The starting design, a 63-residue minibinder, laid two helices across the strands and adjoining loops of its target, a DUF3224 domain-containing protein from Streptomycetaceae. All structures and outcomes described here were computed, and none was tested experimentally.

Target: MGAVASGSFELTAFEPVETEEHEGASFGRVRIAKTFTGGLNGRSEVRMLSVGGASGGPASYVAVEHVTGELDGRAGSFVLQHAAWDTTGVTIRVVPGTGAGGLAGITGEFRLAVDESGTHTYVLEYELG

Starting design: SSESNREFNELFLSMLEDMLKYVQRKREENGGDDKRLEKQEKWVRKQISGLKKRIEEREREEQ

This is the structural model for those sequences.
């Protein structure tokens, strides 16, 4: 049996910590911070590695994101893993075994979007236990 | 979602544009003297430019 939490988020930091050009590839190591509201109320830190080609802009990235806060009233934390391709999209999943506090045992899938007003939204489909 | 290619590009473009506004606001608050914020703005602008060009090229190829 699963649950669904949804809401919005804001970026509170977006920092290209290191960048490198190497043989036609453009690499970035990026730190992102977020604040979530809605079913998830909390903050996160994202550690991202991105790559783009000679045409510019990101083509792919991987990241881990540590989320801390309350999920549907349960205090705790967990880690999300991101893998993304500009051609096939973004996959974000809870890393099993990383839930802590009231969120021990969490698993799930996470989605991000932007709506017509420019608001960043999310949906977390999850299970405990 | 159902449109994963467009969702990647739209999501990243939206996030980068929001971060550009944030960096510009922070630079204005600091009087424009923060070299780190200047570098961040330049990098973000390059990402936005490259992403927009990619979107345009792919739209032409799909026509």

On the binder's first helix, Phe8 and Phe12 sat against target Pro58 and Tyr61, while Met15, Leu16 and Met19 covered the area around target Leu11 and Phe14. On the second, Trp43 lay across the strands, and Arg54 and Arg58 formed salt bridges with target Asp86.

## Variant 1

Binder arginine 54, which paired with target Asp86 and hydrogen-bonded to the Gly57 and Pro58 backbone, was mutated to valine. Predicted binding was weaker than for the starting design. Valine made no steady contact, probably being too short and lacking both charge and side-chain hydrogen-bond donors.

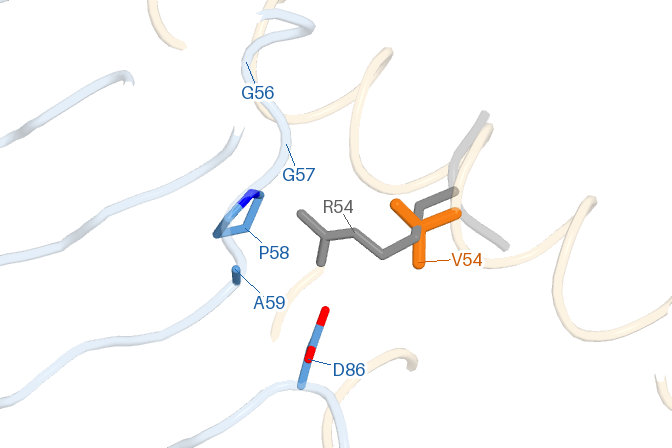
Arginine 54 (gray) to valine (orange), with target Gly57, Pro58 and Asp86 in blue. Here and below, any dashes link polar atoms that lie close in one sampled model; the description keeps to bonds found in a majority of the models.

## Variant 2

This variant changed leucine 16 to phenylalanine, methionine 19 to valine and arginine 54 to methionine. The first two had touched target Phe14, and the arginine Asp86. The calculation disfavored the combination. Phe16 added target Pro58, but Val19 kept only Phe14 and both Asp86 salt bridges disappeared, plausibly outweighing the added packing.

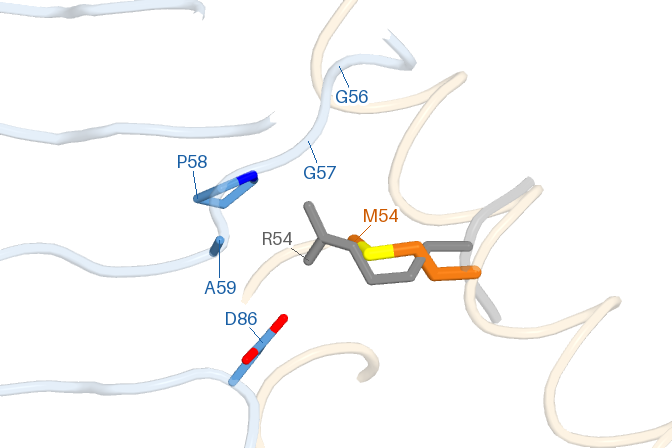
Arginine 54 to methionine, with target Gly57, Pro58 and Asp86.

## Variant 3

Arginine 36 to methionine and glutamine 47 to histidine accompanied arginine 54 to methionine. Of these residues, only Arg54 had been firmly engaged, at target Gly57, Pro58 and Asp86. The set was predicted to weaken binding. The binder could not be placed reliably, leaving the cause open.

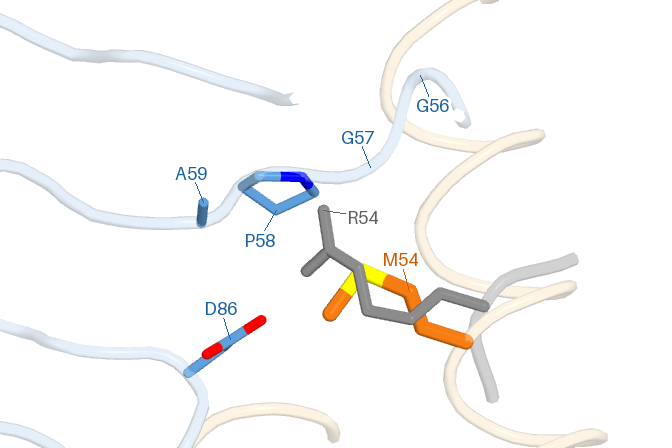
Arginine 54 to methionine, near target Gly56 through Ala59 and Asp86.

## Variant 4

The first helix received glutamate 10 to lysine, aspartate 18 to phenylalanine and tyrosine 22 to tryptophan. Asp18 had rested on target His120, while Glu10 and Tyr22 only grazed target Val114 and Thr12, respectively. Predicted binding was stronger, and this variant became the current lead.

Lys10 hydrogen-bonded to the target Val114 backbone, Phe18 covered target Leu11 through Phe14, and Trp22 covered target Ala13 through Glu15. The broad rings probably buried more of this strand, although no mutation was tested alone.

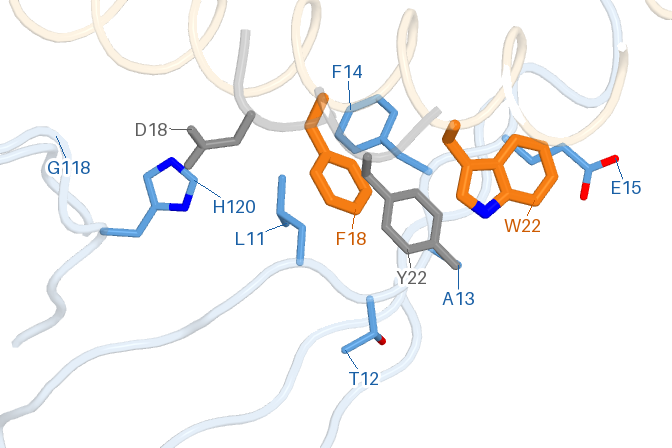
Aspartate 18 to phenylalanine and tyrosine 22 to tryptophan, with target Leu11 through Glu15 and His120.

## Variant 5

Methionine 15, which lay against target Phe9, Leu11 and Phe14, was changed to tyrosine. A predicted gain made this the current lead. Tyr15 touched target Leu11 and Phe14. A rigid ring may suit this hydrophobic patch, but the contacts alone did not explain the gain.

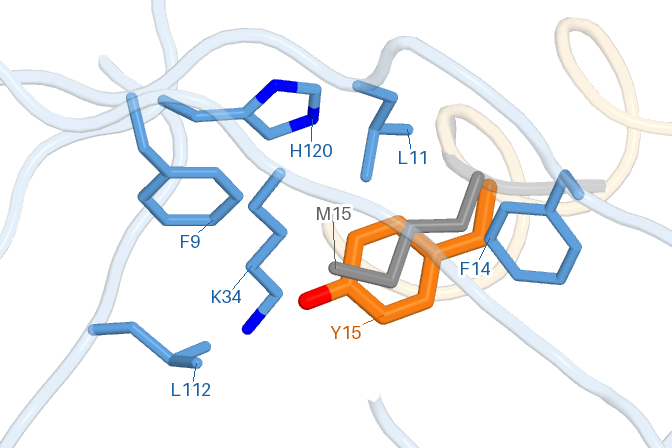
Methionine 15 to tyrosine, with target Phe9, Leu11 and Phe14.

## Variant 6

The mutations were serine 4 to glutamine, tyrosine 15 to phenylalanine and tryptophan 43 to leucine. Ser4 had touched target Thr88, and Tyr15 the hydrophobic patch. Trp43 had spanned target Pro16, Thr19, Phe27 and Gly28, with hydrogen bonds to Glu21 and Ser26. Predicted binding was far weaker, and no dependable binding arrangement emerged. Losing the large, hydrogen-bonding indole was a plausible cause, but was not isolated.

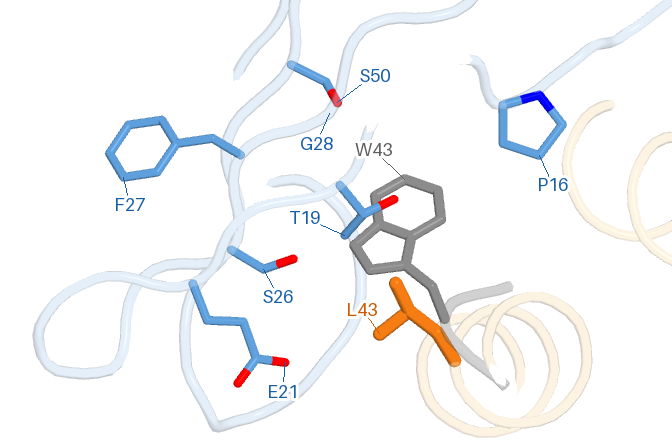
Tryptophan 43 to leucine, with target Pro16, Thr19, Glu21 and Ser26.

## Variant 7

Serine 4 to glycine and asparagine 5 to serine, beside target Thr88 and Asp86, joined phenylalanine 18 to aspartate over the target's Leu11 strand. Together they were predicted to destabilize the complex. Asp18 hydrogen-bonded to target His120 but kept only Phe14 on the strand, suggesting that the ring's coverage was worth more.

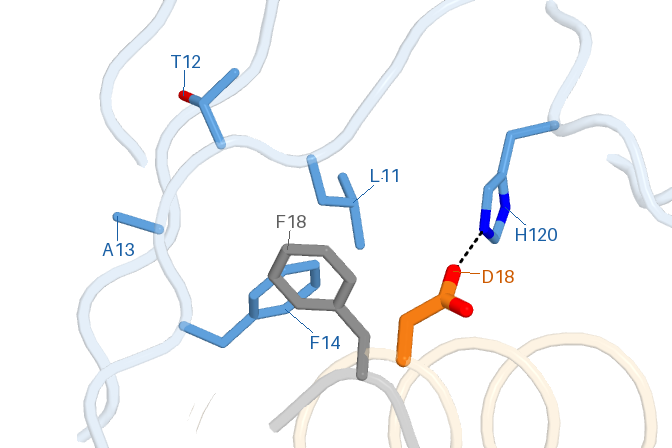
Phenylalanine 18 to aspartate, with target Leu11 through Phe14 and His120.

## Variant 8

This variant combined phenylalanine 12 to valine, serine 14 to histidine and glutamine 47 to serine. Phe12 had touched target Met48, Pro58 and Tyr61, Ser14 had hydrogen-bonded to target His120, and Gln47 to target Ser26 and Gly57. The predicted loss was large. His14 met target Val114, but those hydrogen bonds vanished and Val12 reached only Pro58, so lost polar contacts and packing may both have contributed.

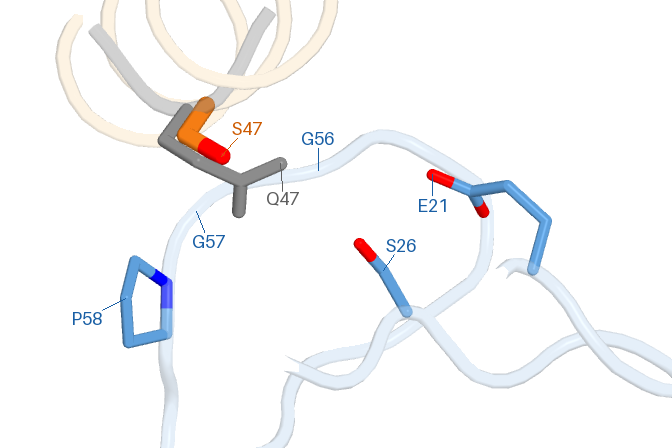
Glutamine 47 to serine, with target Ser26 and Gly57.

## Variant 9

Arginine 58, a salt-bridge partner of target Asp86, was mutated to methionine. Predicted binding weakened. Methionine found no lasting contact, suggesting that this acidic site benefited from a second positive charge.

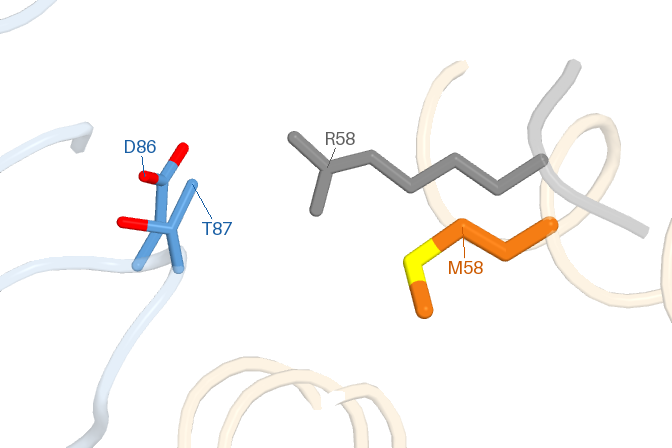
Arginine 58 to methionine, with target Asp86 and Thr87.

## Variant 10

Asparagine 5 to tyrosine, lysine 10 to threonine and tyrosine 15 to histidine altered residues touching target Asp86, Val114 and the Leu11/Phe14 patch, respectively. The calculation strongly disfavored them. His15 kept the patch and added target His120, whereas Tyr5 lost the hydrogen bond to Asp86 and Thr10 disengaged. Those losses, or histidine's greater polarity, may have been responsible.

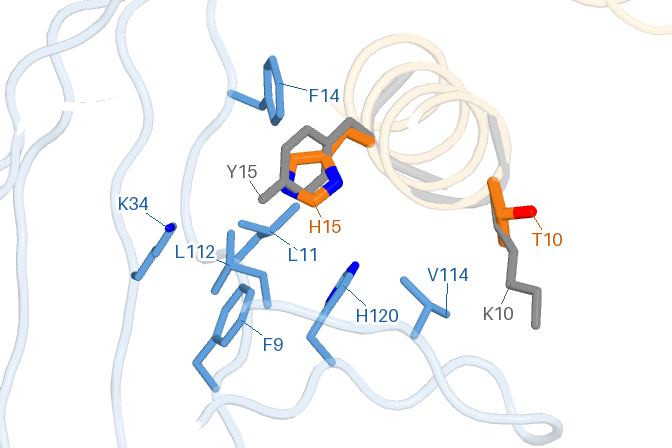
Tyrosine 15 to histidine and lysine 10 to threonine, with target Leu11, Phe14 and Val114.

## Variant 11

The mutations were phenylalanine 8 to leucine, leucine 51 to serine and arginine 54 to phenylalanine. Phe8 and Arg54 had both engaged target Pro58 and Asp86, while Leu51 only brushed target Gly56 and Gly57. Predicted binding fell sharply. The binder's placement was uncertain, perhaps because two anchors on the same loops were removed together.

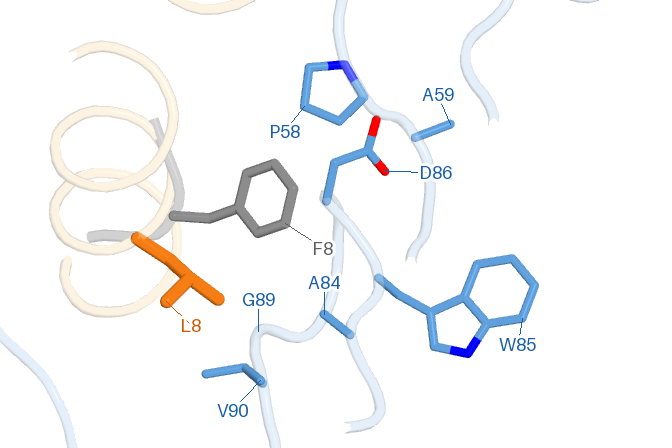
Phenylalanine 8 to leucine, with target Pro58, Ala84, Trp85 and Asp86.

## Variant 12

Phenylalanine 18 to serine and tryptophan 22 to lysine, over target Leu11 through Glu15, came with arginine 54 to threonine at target Asp86. A large predicted loss followed. All three new side chains made little or no contact, consistent with losing both strand coverage and a salt bridge.

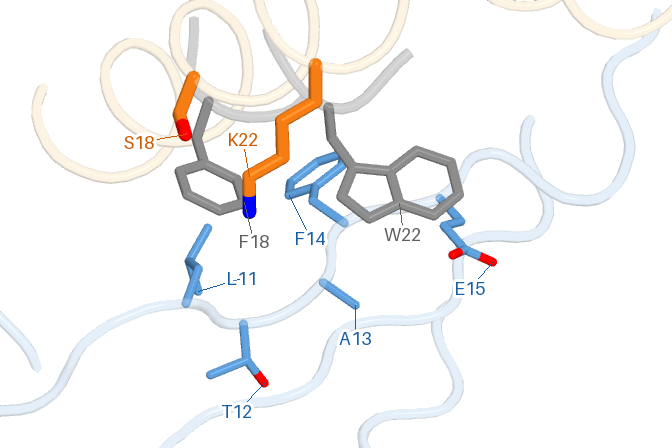
Tryptophan 22 to lysine and phenylalanine 18 to serine, along target Leu11 through Glu15.

## Variant 13

Methionine 19, seated on target Phe14 and Pro16, was changed to tyrosine. This was predicted to destabilize the complex greatly. Tyr19 kept both partners, yet contacts shifted at the binder's distant N-terminus. The stiff ring may have displaced the helix where flexible methionine had fitted.

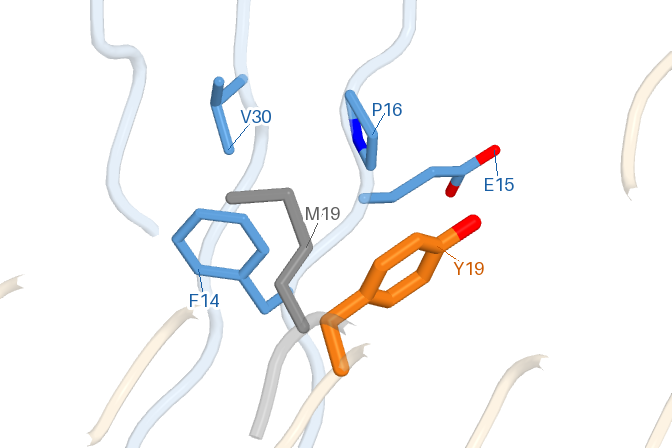
Methionine 19 to tyrosine, with target Phe14 and Pro16.

## Variant 14

This variant carried phenylalanine 8 to aspartate, glutamine 47 to phenylalanine and arginine 54 to tryptophan. The original residues had collectively engaged target Ser26, Gly57, Pro58 and Ala84 through Asp86. Predicted binding was much weaker. Both new rings found packing, but at the expense of polar bonds, and Asp8 touched only target Thr88. A negative charge near target Asp86 may have added repulsion.

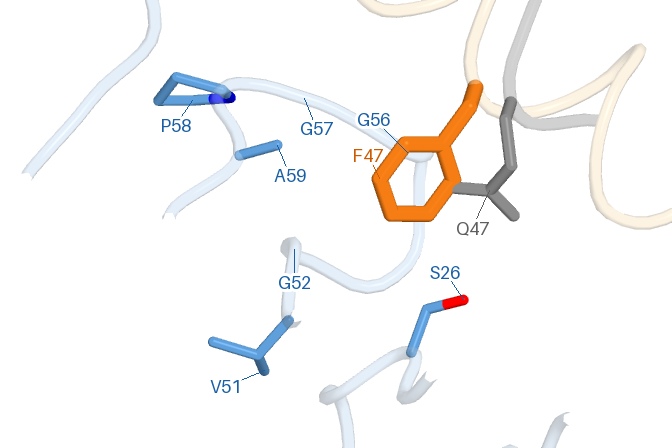
Glutamine 47 to phenylalanine, with target Ser26, Gly52, Gly56 and Ala59.

## Variant 15

Asparagine 5, hydrogen-bonded to the target Asp86 backbone, was mutated to serine. Predicted binding was essentially unchanged, and the current lead was retained. Ser5 preserved the bond and touched target Thr87, apparently serving the same role.

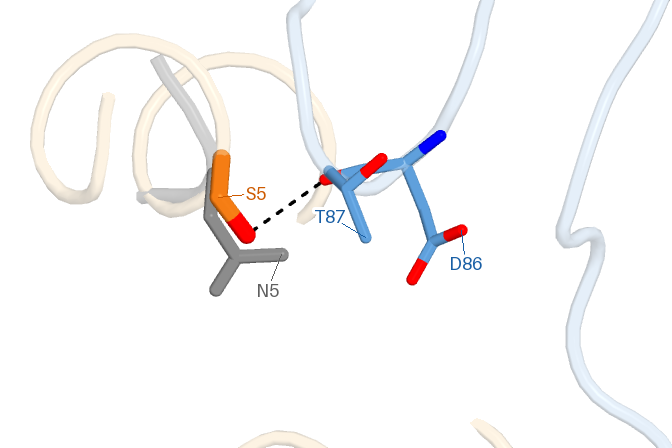
Asparagine 5 to serine, with target Asp86 and Thr87.

## Variant 16

Tryptophan 22, lying over target Ala13 through Glu15, was changed to asparagine. The calculation strongly disfavored this mutation. Asn22 held no contact, and binder Arg36 lost its salt bridge with target Glu15. The indole probably secured this end of the interface.

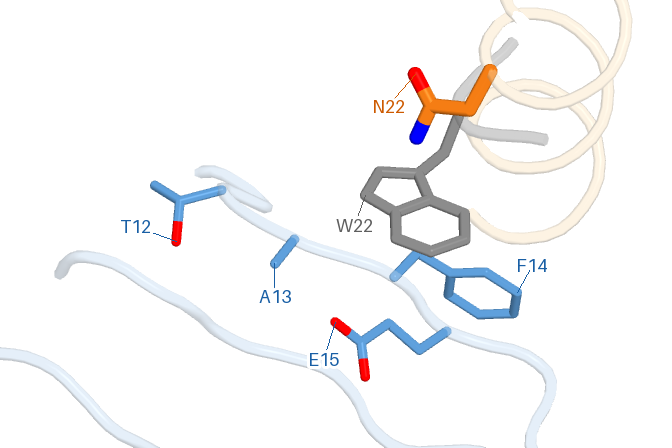
Tryptophan 22 to asparagine, with target Ala13, Phe14 and Glu15.

## Variant 17

Lysine 46, which paired with target Glu21 and contacted Ala54 through Gly56, was mutated to proline. The predicted loss was large. Pro46 maintained none of these contacts and, lacking a backbone amide hydrogen, may also have distorted the second helix.

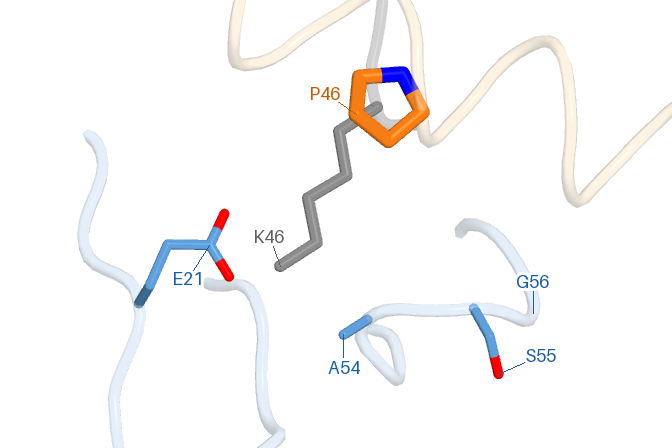
Lysine 46 to proline, with target Glu21 and Ala54 through Gly56.

## Variant 18

Asparagine 5 to arginine and phenylalanine 8 to lysine, both at target Asp86, accompanied lysine 46 to arginine at target Glu21. Binding was predicted to weaken greatly. Arg5 made little contact, although Arg46 kept the Glu21 pairing and Lys8 formed a salt bridge with target Asp86. The new ion pair may have been a poor substitute for aromatic packing.

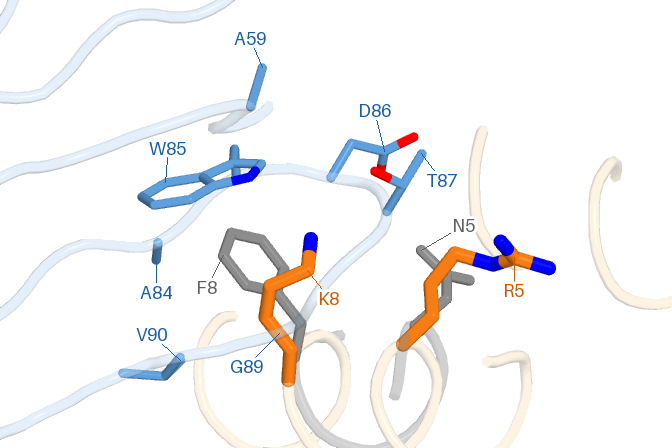
Phenylalanine 8 to lysine and asparagine 5 to arginine, with target Trp85, Asp86 and Val90.

## Variant 19

The mutations were serine 4 to glycine, asparagine 5 to alanine and phenylalanine 12 to methionine. Ser4 had touched target Thr88, Asn5 target Asp86, and Phe12 target Met48, Pro58 and Tyr61. The calculation favored this variant, making it the current lead.

Gly4 scarcely reached the target, Ala5 rested on target Thr87, and Met12 kept target Pro58 and Tyr61. Elsewhere, Tyr15 reached target Phe9 and Arg58 added a hydrogen bond to the Asp86 backbone. Methionine's flexibility or alanine's helix preference may have improved the fit, but their effects were not separated.

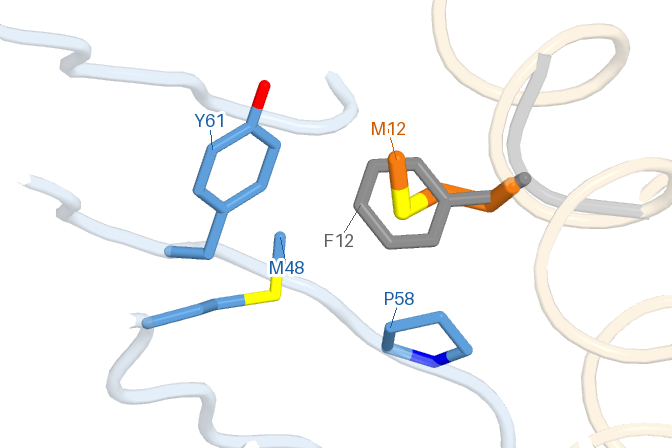
Phenylalanine 12 to methionine, with target Met48, Pro58 and Tyr61.

## The resulting design

Variant 19, which also carried the mutations of variants 4 and 5, was the best overall. Its interface was confidently modelled, and its predicted binding was far stronger than that of the starting design.

Final design: SSEGAREFNKLMLSYLEFMLKWVQRKREENGGDDKRLEKQEKWVRKQISGLKKRIEEREREEQ

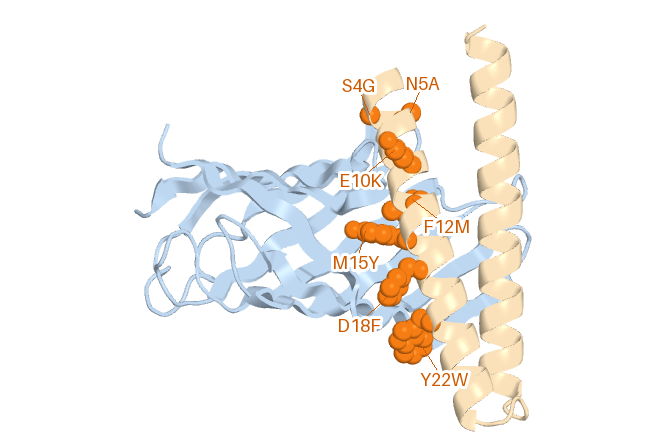
The final complex, with the target pale blue, the binder pale orange and side chains that differ from the start as orange spheres.

The predictions favored broad hydrophobic coverage of the target strand from Phe9 to Pro16, supplied by aromatic binder residues at 15, 18 and 22 and flexible methionine at 19. Around target Pro58, they favored phenylalanine at binder position 8 and a sizeable nonpolar residue at 12. Support for positions 8, 12 and 18, as for binder Trp43 and Gln47 near target Ser26, came only from combined mutations.

On the second helix, the predictions favored positive charges facing the target's acids: arginines at 54 and 58 for Asp86, and lysine at 46 for Glu21. Small residues were tolerated at binder positions 4 and 5. The changes to avoid, by these calculations, were neutralizing either arginine, shrinking the rings over the strand, placing tyrosine at 19 and introducing proline at 46.